# Tuning a nanobody against phosphoglycolate phosphatase

The target is phosphoglycolate phosphatase from Rhodospirillales. The nanobody's site spans helices, a short strand and loops, mixing small hydrophobic side chains with polar and acidic ones. Every structure and binding outcome here is computed rather than measured.

Target sequence: MCTLIFDLDGTLIDSLPDVVAASNRLLAEAGRRSIDRAEGAAMVGEGAAPLIERLFEATGDPAEAAEVPALVERFVGFYRDHPADETIIYPGVIETLEALAAHHVPMGICTNKPHEMSMLVMAALGLDRFFSSVIGGGAISVKKPDPAHLLAVVEAMGADPETCVFVGDSPTDVETARRADIPVIAVSYGYSRVPPTELGADCLIDHFADLLPALDRGMGPCRAILRSPDI

Starting binder: QVQLAETGGGLVQPGGARTLSCAASESISKFIVMGWYRQAPGKPRELVAEIWGKSYKRYGDSLKGRFTISRDNAANTVNLQMNNLAPEDTALYYCNAARLYDGQVLAYWGQGTQVTVSS

The predicted pose of the binder on its target:
Amino acid sequence: MCTLIFDLDGTLIDSLPDVVAASNRLLAEAGRRSIDRAEGAAMVGEGAAPLIERLFEATGDPAEAAEVPALVERFVGFYRDHPADETIIYPGVIETLEALAAHHVPMGICTNKPHEMSMLVMAALGLDRFFSSVIGGGAISVKKPDPAHLLAVVEAMGADPETCVFVGDSPTDVETARRADIPVIAVSYGYSRVPPTELGADCLIDHFADLLPALDRGMGPCRAILRSPDI
Amino acid sequence: QVQLAETGGGLVQPGGARTLSCAASESISKFIVMGWYRQAPGKPRELVAEIWGKSYKRYGDSLKGRFTISRDNAANTVNLQMNNLAPEDTALYYCNAARLYDGQVLAYWGQGTQVTVSS
């Protein structure tokens, strides 16, 4: 009856320290200055190729379009070496996902993070056990904010879009959900370049543990989760 | 394993219509996307139409309005209705599908069916 799909970075996990570390190794190999965390936060969320383009533009001459695929592969190589060294799961995430699983709520992942890195990081953090379908960047020909990315996750789960709610942290997530005609809850603690109150989500929560009460108050097909536990 | 079989090609007169059908050897509900591509002689393969999930449709830029893609769950097919055909639509038309299996996206292609619009 209720199906949840989540963004990964900035929603479930704070991956920025490891993304910045891998970025800085790529930049060092290219003879460029390092970036800091604040710069990194402004660059993530739209996939690896935009990240590479922003890294190179911020640190010198832009990367040539023909070079970007190879640079993405090099970045992924650096990231693969240390995928979860500093990455943490946000407070309340594990407990909330366990409660949702206990109520038999199907869960999936829709992320622009490179697909193989998404799988690796989730396995390293023990998150993979919660999600029946994961589609990351590059696994299919489209990515957020294209609604086809979210709808592909819904289909892979065997779910009906009318029973789905998307949870994310960025303008990209809200746009994706809106274009897919799926309700969206935003978290305020992620990597949004836009103030969280201006995201235009159907609901904004400050802590992941607030997800269950938010669903109960007004998310249609998910409204009764807290009232009808199914053990 | 998964096989896609196209039917409905052949010779058609200008202004005519034709429906292409793609049958899958497994349930089409297992695919996250199904669609049609075409390749005319001397040109790269190009998207004609695709359907993501149950109902989200996308079309090639110049084909919108003349071509319609649909799923037929009962027949287990994905169909392409082509109207007002012109010689420029002469091409080999391929069915394409993808699914998520064991953490990987797997893509499948049919052998193609020729559509020839006479001049």

Numbering is sequential along each chain, not by an antibody scheme. At the start, binder Ile32 in CDR1, Trp52 and Tyr56 in CDR2, and Leu100 and Val105 in CDR3 rest against the target. Binder Lys54 and framework Arg71 form salt bridges with target Glu155, and binder Arg58 pairs with target Asp146. Each candidate is built from, and compared with, the best design so far, called the working design.

## 1. Gly103Tyr

Next to the working design, the Gly103Tyr candidate is predicted to bind far worse. The CDR3 glycine makes a backbone hydrogen bond to target His115, whereas the tyrosine version cannot be placed reliably on the target. A rigid aromatic ring may be hard to accommodate here. The starting binder remains the working design.

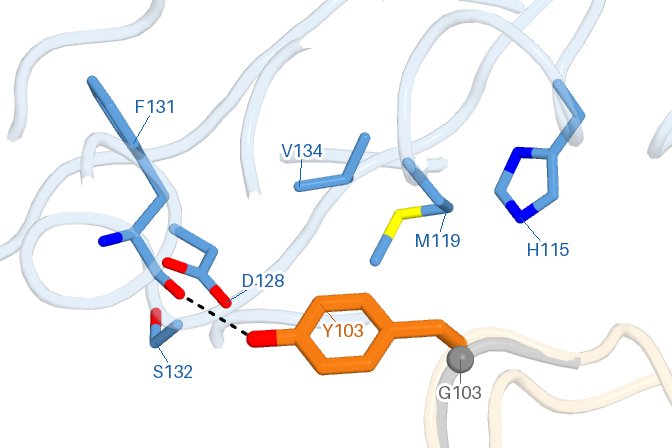
Gly103Tyr, with the old residue in gray, the new in orange, and target residues including His115, Met119 and Val134 in blue. The close-ups each come from a single predicted structure, whose polar contacts are dashed; a bond that most other predictions lack is treated as absent in the text.

## 2. Trp52Tyr, Ser55Asp and Gly103Lys

With Trp52Tyr, Ser55Asp and Gly103Lys, the binder is predicted to hold the target more firmly. Binder Trp52 lies against target Ile140, Val142, Ala148 and Ala152. The smaller tyrosine keeps Val142 and Ala148 and adds a hydrogen bond to target Ser141. Binder Glu50 now bonds to that serine too, and binder Arg58 settles against Val142. Position 55 has no lasting contact before or after.

Binder Lys103 retains the backbone bond to target His115, lies along Met119 and Val134, and hydrogen-bonds to the backbone of Asp128 and Phe131. Lysine plausibly suits this patch because its flexible hydrocarbon stem can cross nonpolar surface while its amine reaches carbonyl oxygens. No single replacement can be credited, and all three enter the working design.

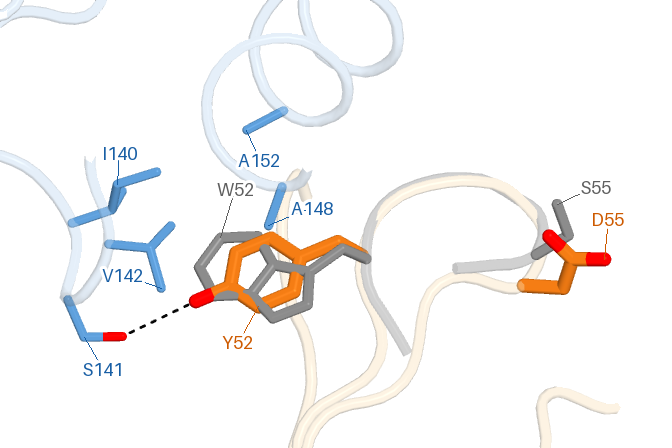
Trp52Tyr and Ser55Asp with target Ile140, Ser141, Val142, Ala148 and Ala152.

## 3. Phe31Val, Lys103Asn and Val105Met

The set Phe31Val, Lys103Asn and Val105Met underperforms the working design in predicted binding. Binder position 31 only grazes target Glu155 either way, and Met105 covers target Ala139 and Ile140 as valine does. Binder Asn103 keeps target His115, Met119 and Val134, but bonds to the backbone of Val134 instead of Asp128 and Phe131. Binder Ile32 gains contact with Glu155. Asparagine's shorter reach may explain the decline, though its effect is not isolated. The set is dropped.

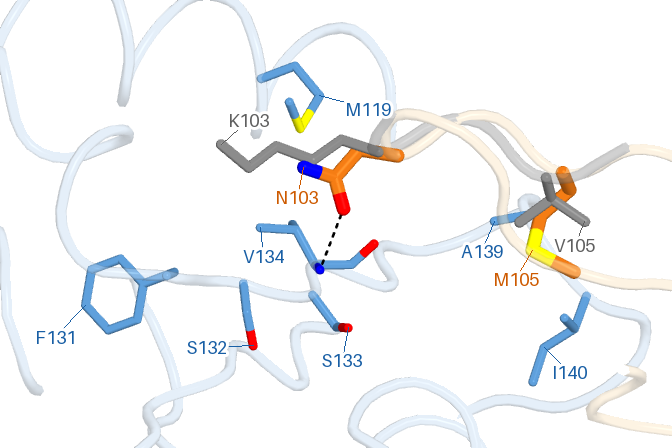
Lys103Asn and Val105Met with target residues including Met119, Val134, Ala139 and Ile140.

## 4. Gly53Val

For Gly53Val, predicted binding is lower. This CDR2 glycine only brushes target Glu155, while valine presses against both Leu151 and Glu155. Binder Ile32 and Lys54 gain contact with target Glu155 and Pro161, respectively, but binder Tyr52 loses its hydrogen bond to target Ser141. The added bulk may shift the loop, at a cost the extra packing does not repay. Gly53 stays.

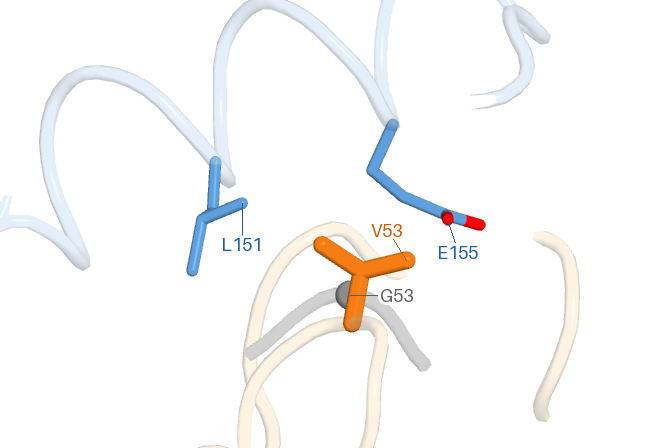
Gly53Val with target Leu151 and Glu155.

## 5. Tyr52Gly

Here is the call for Tyr52Gly: predicted binding is sharply down. The tyrosine bonds to target Ser141 and rests on Val142 and Ala148, and without it no dependable complex emerges. Glycine removes ring and hydroxyl together, probably leaving a gap and loosening CDR2. Tyr52 is retained.

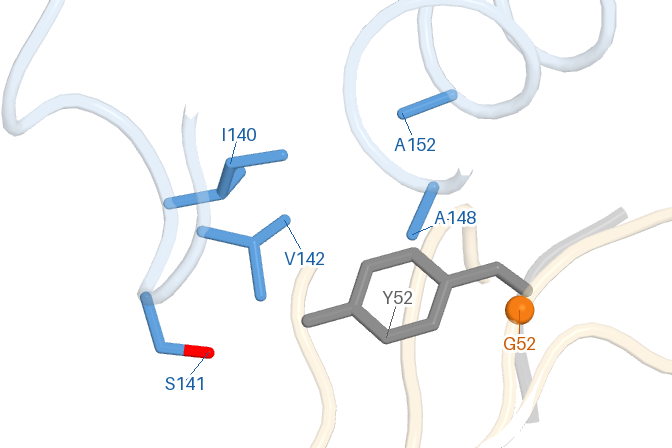
Tyr52Gly with target residues including Ser141, Val142 and Ala148.

## 6. Tyr52Trp, Tyr56Trp and Gln104Ala

Next to the working design, the candidate carrying Tyr52Trp, Tyr56Trp and Gln104Ala is expected to bind far worse. Beforehand, binder Tyr52 bonds to target Ser141, binder Tyr56 covers target Pro147, Ala148 and Leu151, and binder Gln104 skims target His115. Afterward, the binder's placement is uncertain. The starting binder accommodates Trp52, so crowding at 56 is a reasonable suspicion, but the effects cannot be separated. None is kept.

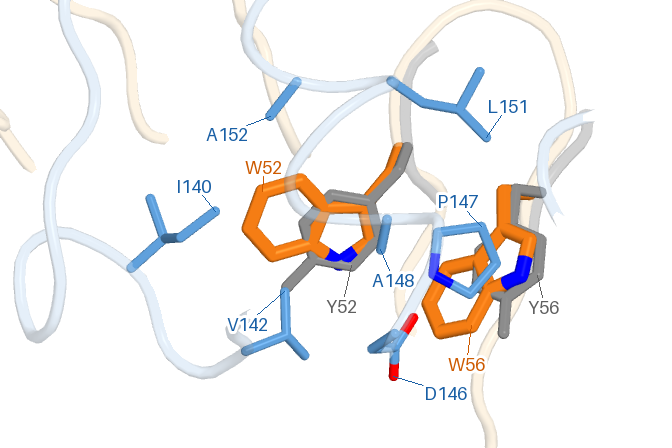
Tyr52Trp and Tyr56Trp laid onto the earlier design's pose, with target residues including Val142, Pro147, Ala148 and Leu151.

## 7. Gly53Arg

With Gly53Arg, the modelled hold on the target is much weaker. Glycine's glancing contact with target Glu155 gives way to an unresolved binding arrangement. Although arginine could in principle pair with that glutamate, this result and the valine result suggest that the loop needs glycine's small size or backbone freedom. The working design is unchanged.

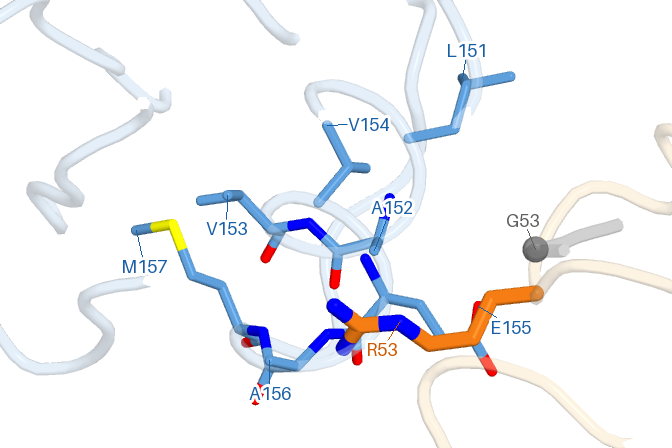
Gly53Arg laid onto the earlier design's pose, with target residues including Leu151, Ala152 and Glu155.

## 8. Ile32Leu

Ile32Leu falls far short of the working design in predicted binding. The isoleucine sits on Ala152 and Ala156 of a target helix, while the leucine candidate finds no convincing fit. The two side chains are equal in size but branch differently, so shape appears to matter against these alanines. Ile32 stays.

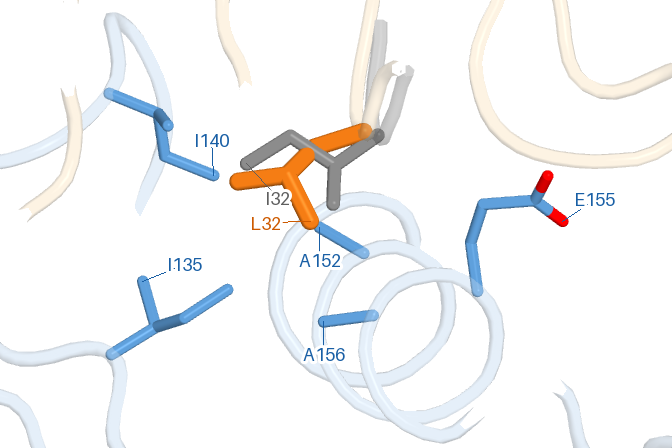
Ile32Leu with target residues including Ala152, Glu155 and Ala156.

## 9. Lys103Leu

For Lys103Leu, computed binding is far lower. Lysine combines packing against target Met119 and Val134 with bonds to the backbone of Asp128 and Phe131. Leucine's side chain cannot donate hydrogen bonds, and the candidate has no trustworthy placement. Together with the tyrosine result, this suggests that hydrophobic bulk suits position 103 poorly. Lys103 is retained.

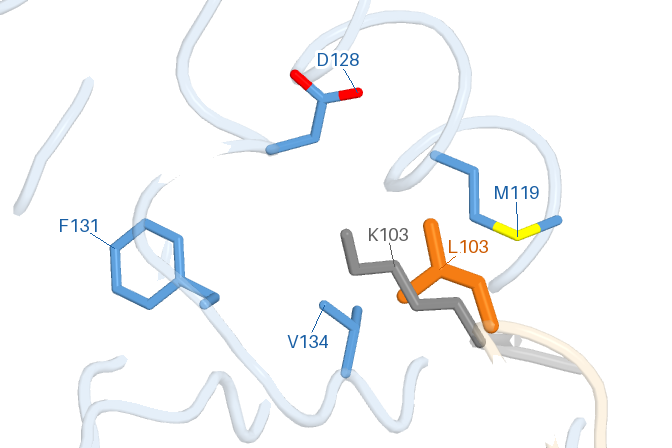
Lys103Leu with target Met119, Asp128, Phe131 and Val134.

## 10. Tyr52Phe, Tyr56Gly and Leu100Pro

The call for Tyr52Phe, Tyr56Gly and Leu100Pro is that predicted binding drops steeply. The binder gives up the hydroxyl near target Ser141, the ring over Pro147, Ala148 and Leu151, and the leucine against Ser133 and Ala156. Proline also constrains the CDR3 backbone. Any of these could matter, and the complex is too uncertain to show new contacts. The set is discarded.

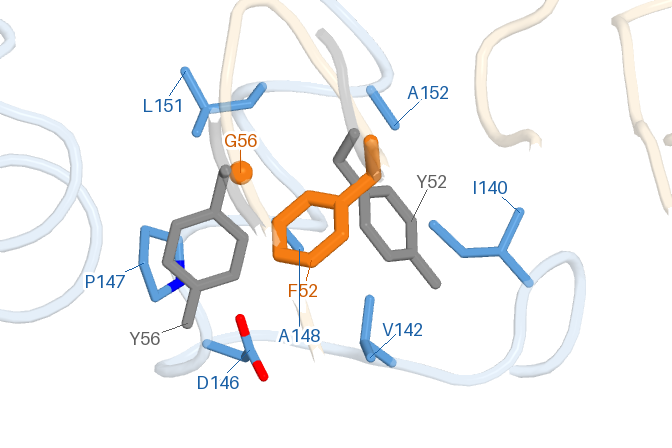
Tyr52Phe and Tyr56Gly laid onto the earlier design's pose, with target residues including Val142, Pro147, Ala148 and Leu151.

## 11. Arg58Met

Next to the working design, Arg58Met is predicted to bind far worse. This CDR2 arginine leans on target Val142 and forms a salt bridge with Asp146, whereas methionine yields no reliable complex. Methionine is long but neutral, which points to the charge pair as the likely loss. Arg58 stays.

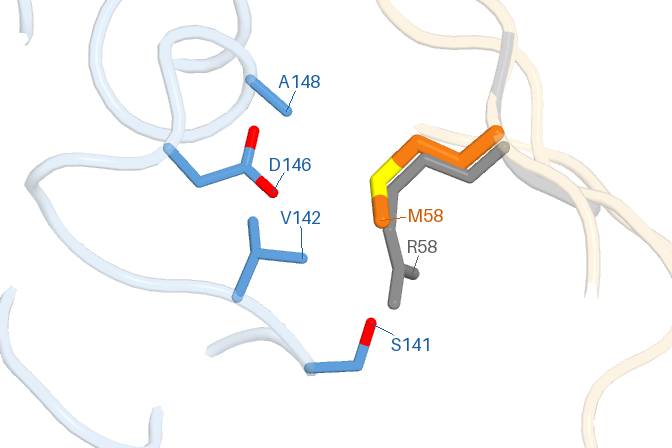
Arg58Met with target Ser141, Val142, Asp146 and Ala148.

## 12. Ser29Arg, Phe31Pro and Tyr56Asn

With Ser29Arg, Phe31Pro and Tyr56Asn, the binder is expected to hold the target far less firmly. Binder Ser29 and Phe31 hardly reach target Glu155, while binder Tyr56 spreads across target Pro147, Ala148 and Leu151. The candidate has no well-defined position. Losing the ring at 56 is a plausible cause, but the CDR1 replacements could also distort their loop. None is carried forward.

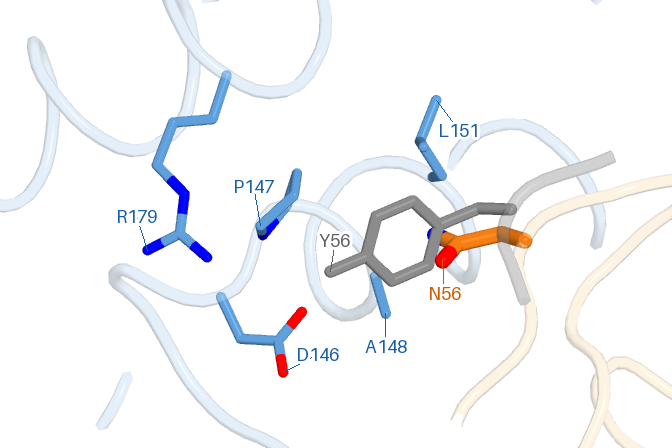
Tyr56Asn with target residues including Pro147, Ala148 and Leu151.

## 13. Val105Asn

Val105Asn trails the working design by a wide margin in computed binding. Valine rests on Ala139 and Ile140 in a target loop, and with asparagine no credible arrangement appears. A polar amide would probably shed water here without finding hydrogen-bond partners in return. Val105 remains.

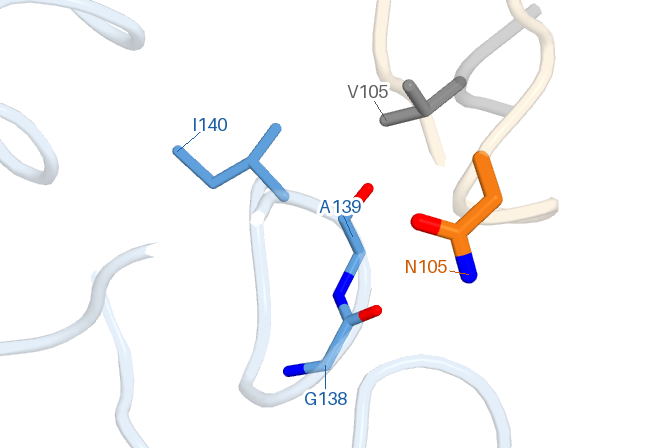
Val105Asn laid onto the earlier design's pose, with target Gly138, Ala139 and Ile140.

## 14. Ser29Asn

For Ser29Asn, predicted binding is about steady. Both small polar residues make only marginal contact with target Glu155, consistent with a position on the rim of the interface. The working design keeps Ser29.

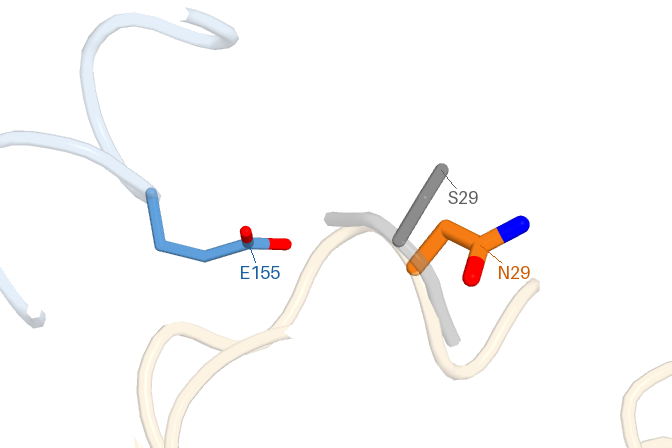
Ser29Asn with target Glu155.

## 15. Leu100Glu

Here is the call for Leu100Glu: predicted binding is sharply up. Glutamate preserves leucine's packing against target Ser133 and Ala156 and adds a hydrogen bond to Ser133. Binder Ile32 also gains contact with target Glu155. The likely advantage is that glutamate's methylene groups still cover the surface while its carboxylate offers the serine a polar partner. Glu100 joins the working design.

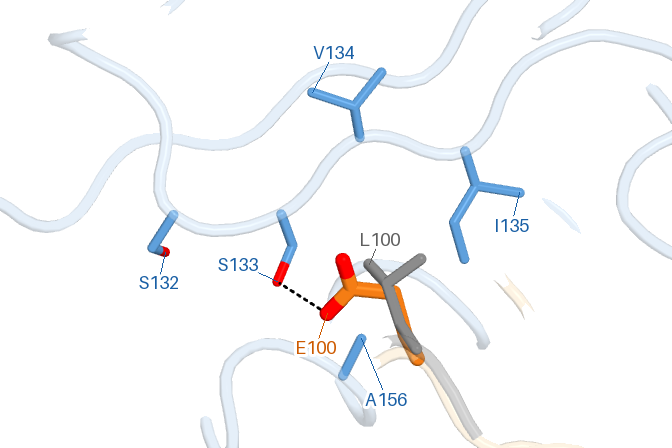
Leu100Glu with target residues including Ser133, Val134 and Ala156.

## 16. Tyr101Ile

Next to the working design, Tyr101Ile is predicted to bind better. Neither residue touches the target consistently, so direct contacts do not explain the gain. Neighboring binder Glu100, however, acquires a hydrogen bond to the backbone of target Val134, suggesting that isoleucine helps shape CDR3. Ile101 is kept.

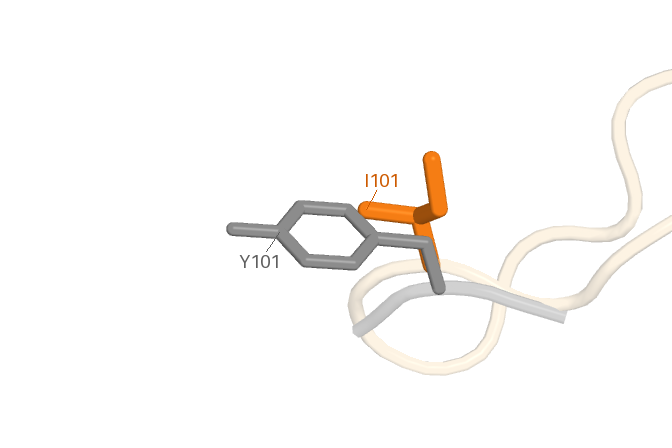
Tyr101Ile, with no target residue close enough to be drawn.

## The final design

Candidate 16 is the overall best, carrying Trp52Tyr, Ser55Asp, Leu100Glu, Tyr101Ile and Gly103Lys. It is predicted to bind far better than the start, and its interface is modelled with confidence.

Final binder: QVQLAETGGGLVQPGGARTLSCAASESISKFIVMGWYRQAPGKPRELVAEIYGKDYKRYGDSLKGRFTISRDNAANTVNLQMNNLAPEDTALYYCNAAREIDKQVLAYWGQGTQVTVSS

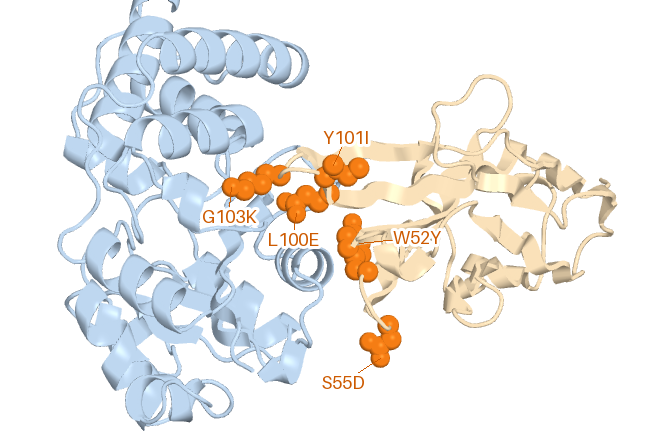
The whole final complex, with the target pale blue, the binder pale orange and side chains that differ from the start as orange spheres.

## What this target wants

The predictions favor side chains that pair packing with a well-placed polar tip. In CDR3, these are Glu100, facing target Ser133 and Val134, and Lys103, reaching the backbone of target Asp128 and Phe131. Ile101 appears to help indirectly. In CDR2, Tyr52 joins Glu50 at target Ser141, and Arg58 supplies a positive charge for target Asp146. Binder Tyr56 covers target Pro147, Ala148 and Leu151 and bonds to Asp146 in the final model, although it is never replaced alone. Framework Arg71 keeps its salt bridge with target Glu155.

On the nonpolar patches, the predictions favor binder Ile32 against target Ala152 and Ala156, and binder Val105 against target Ala139 and Ile140. They argue against adding bulk at binder position 53, removing the ring at 52 or the charge at 58, and placing leucine at 32, a polar amide at 105 or a bulky hydrophobic residue at 103.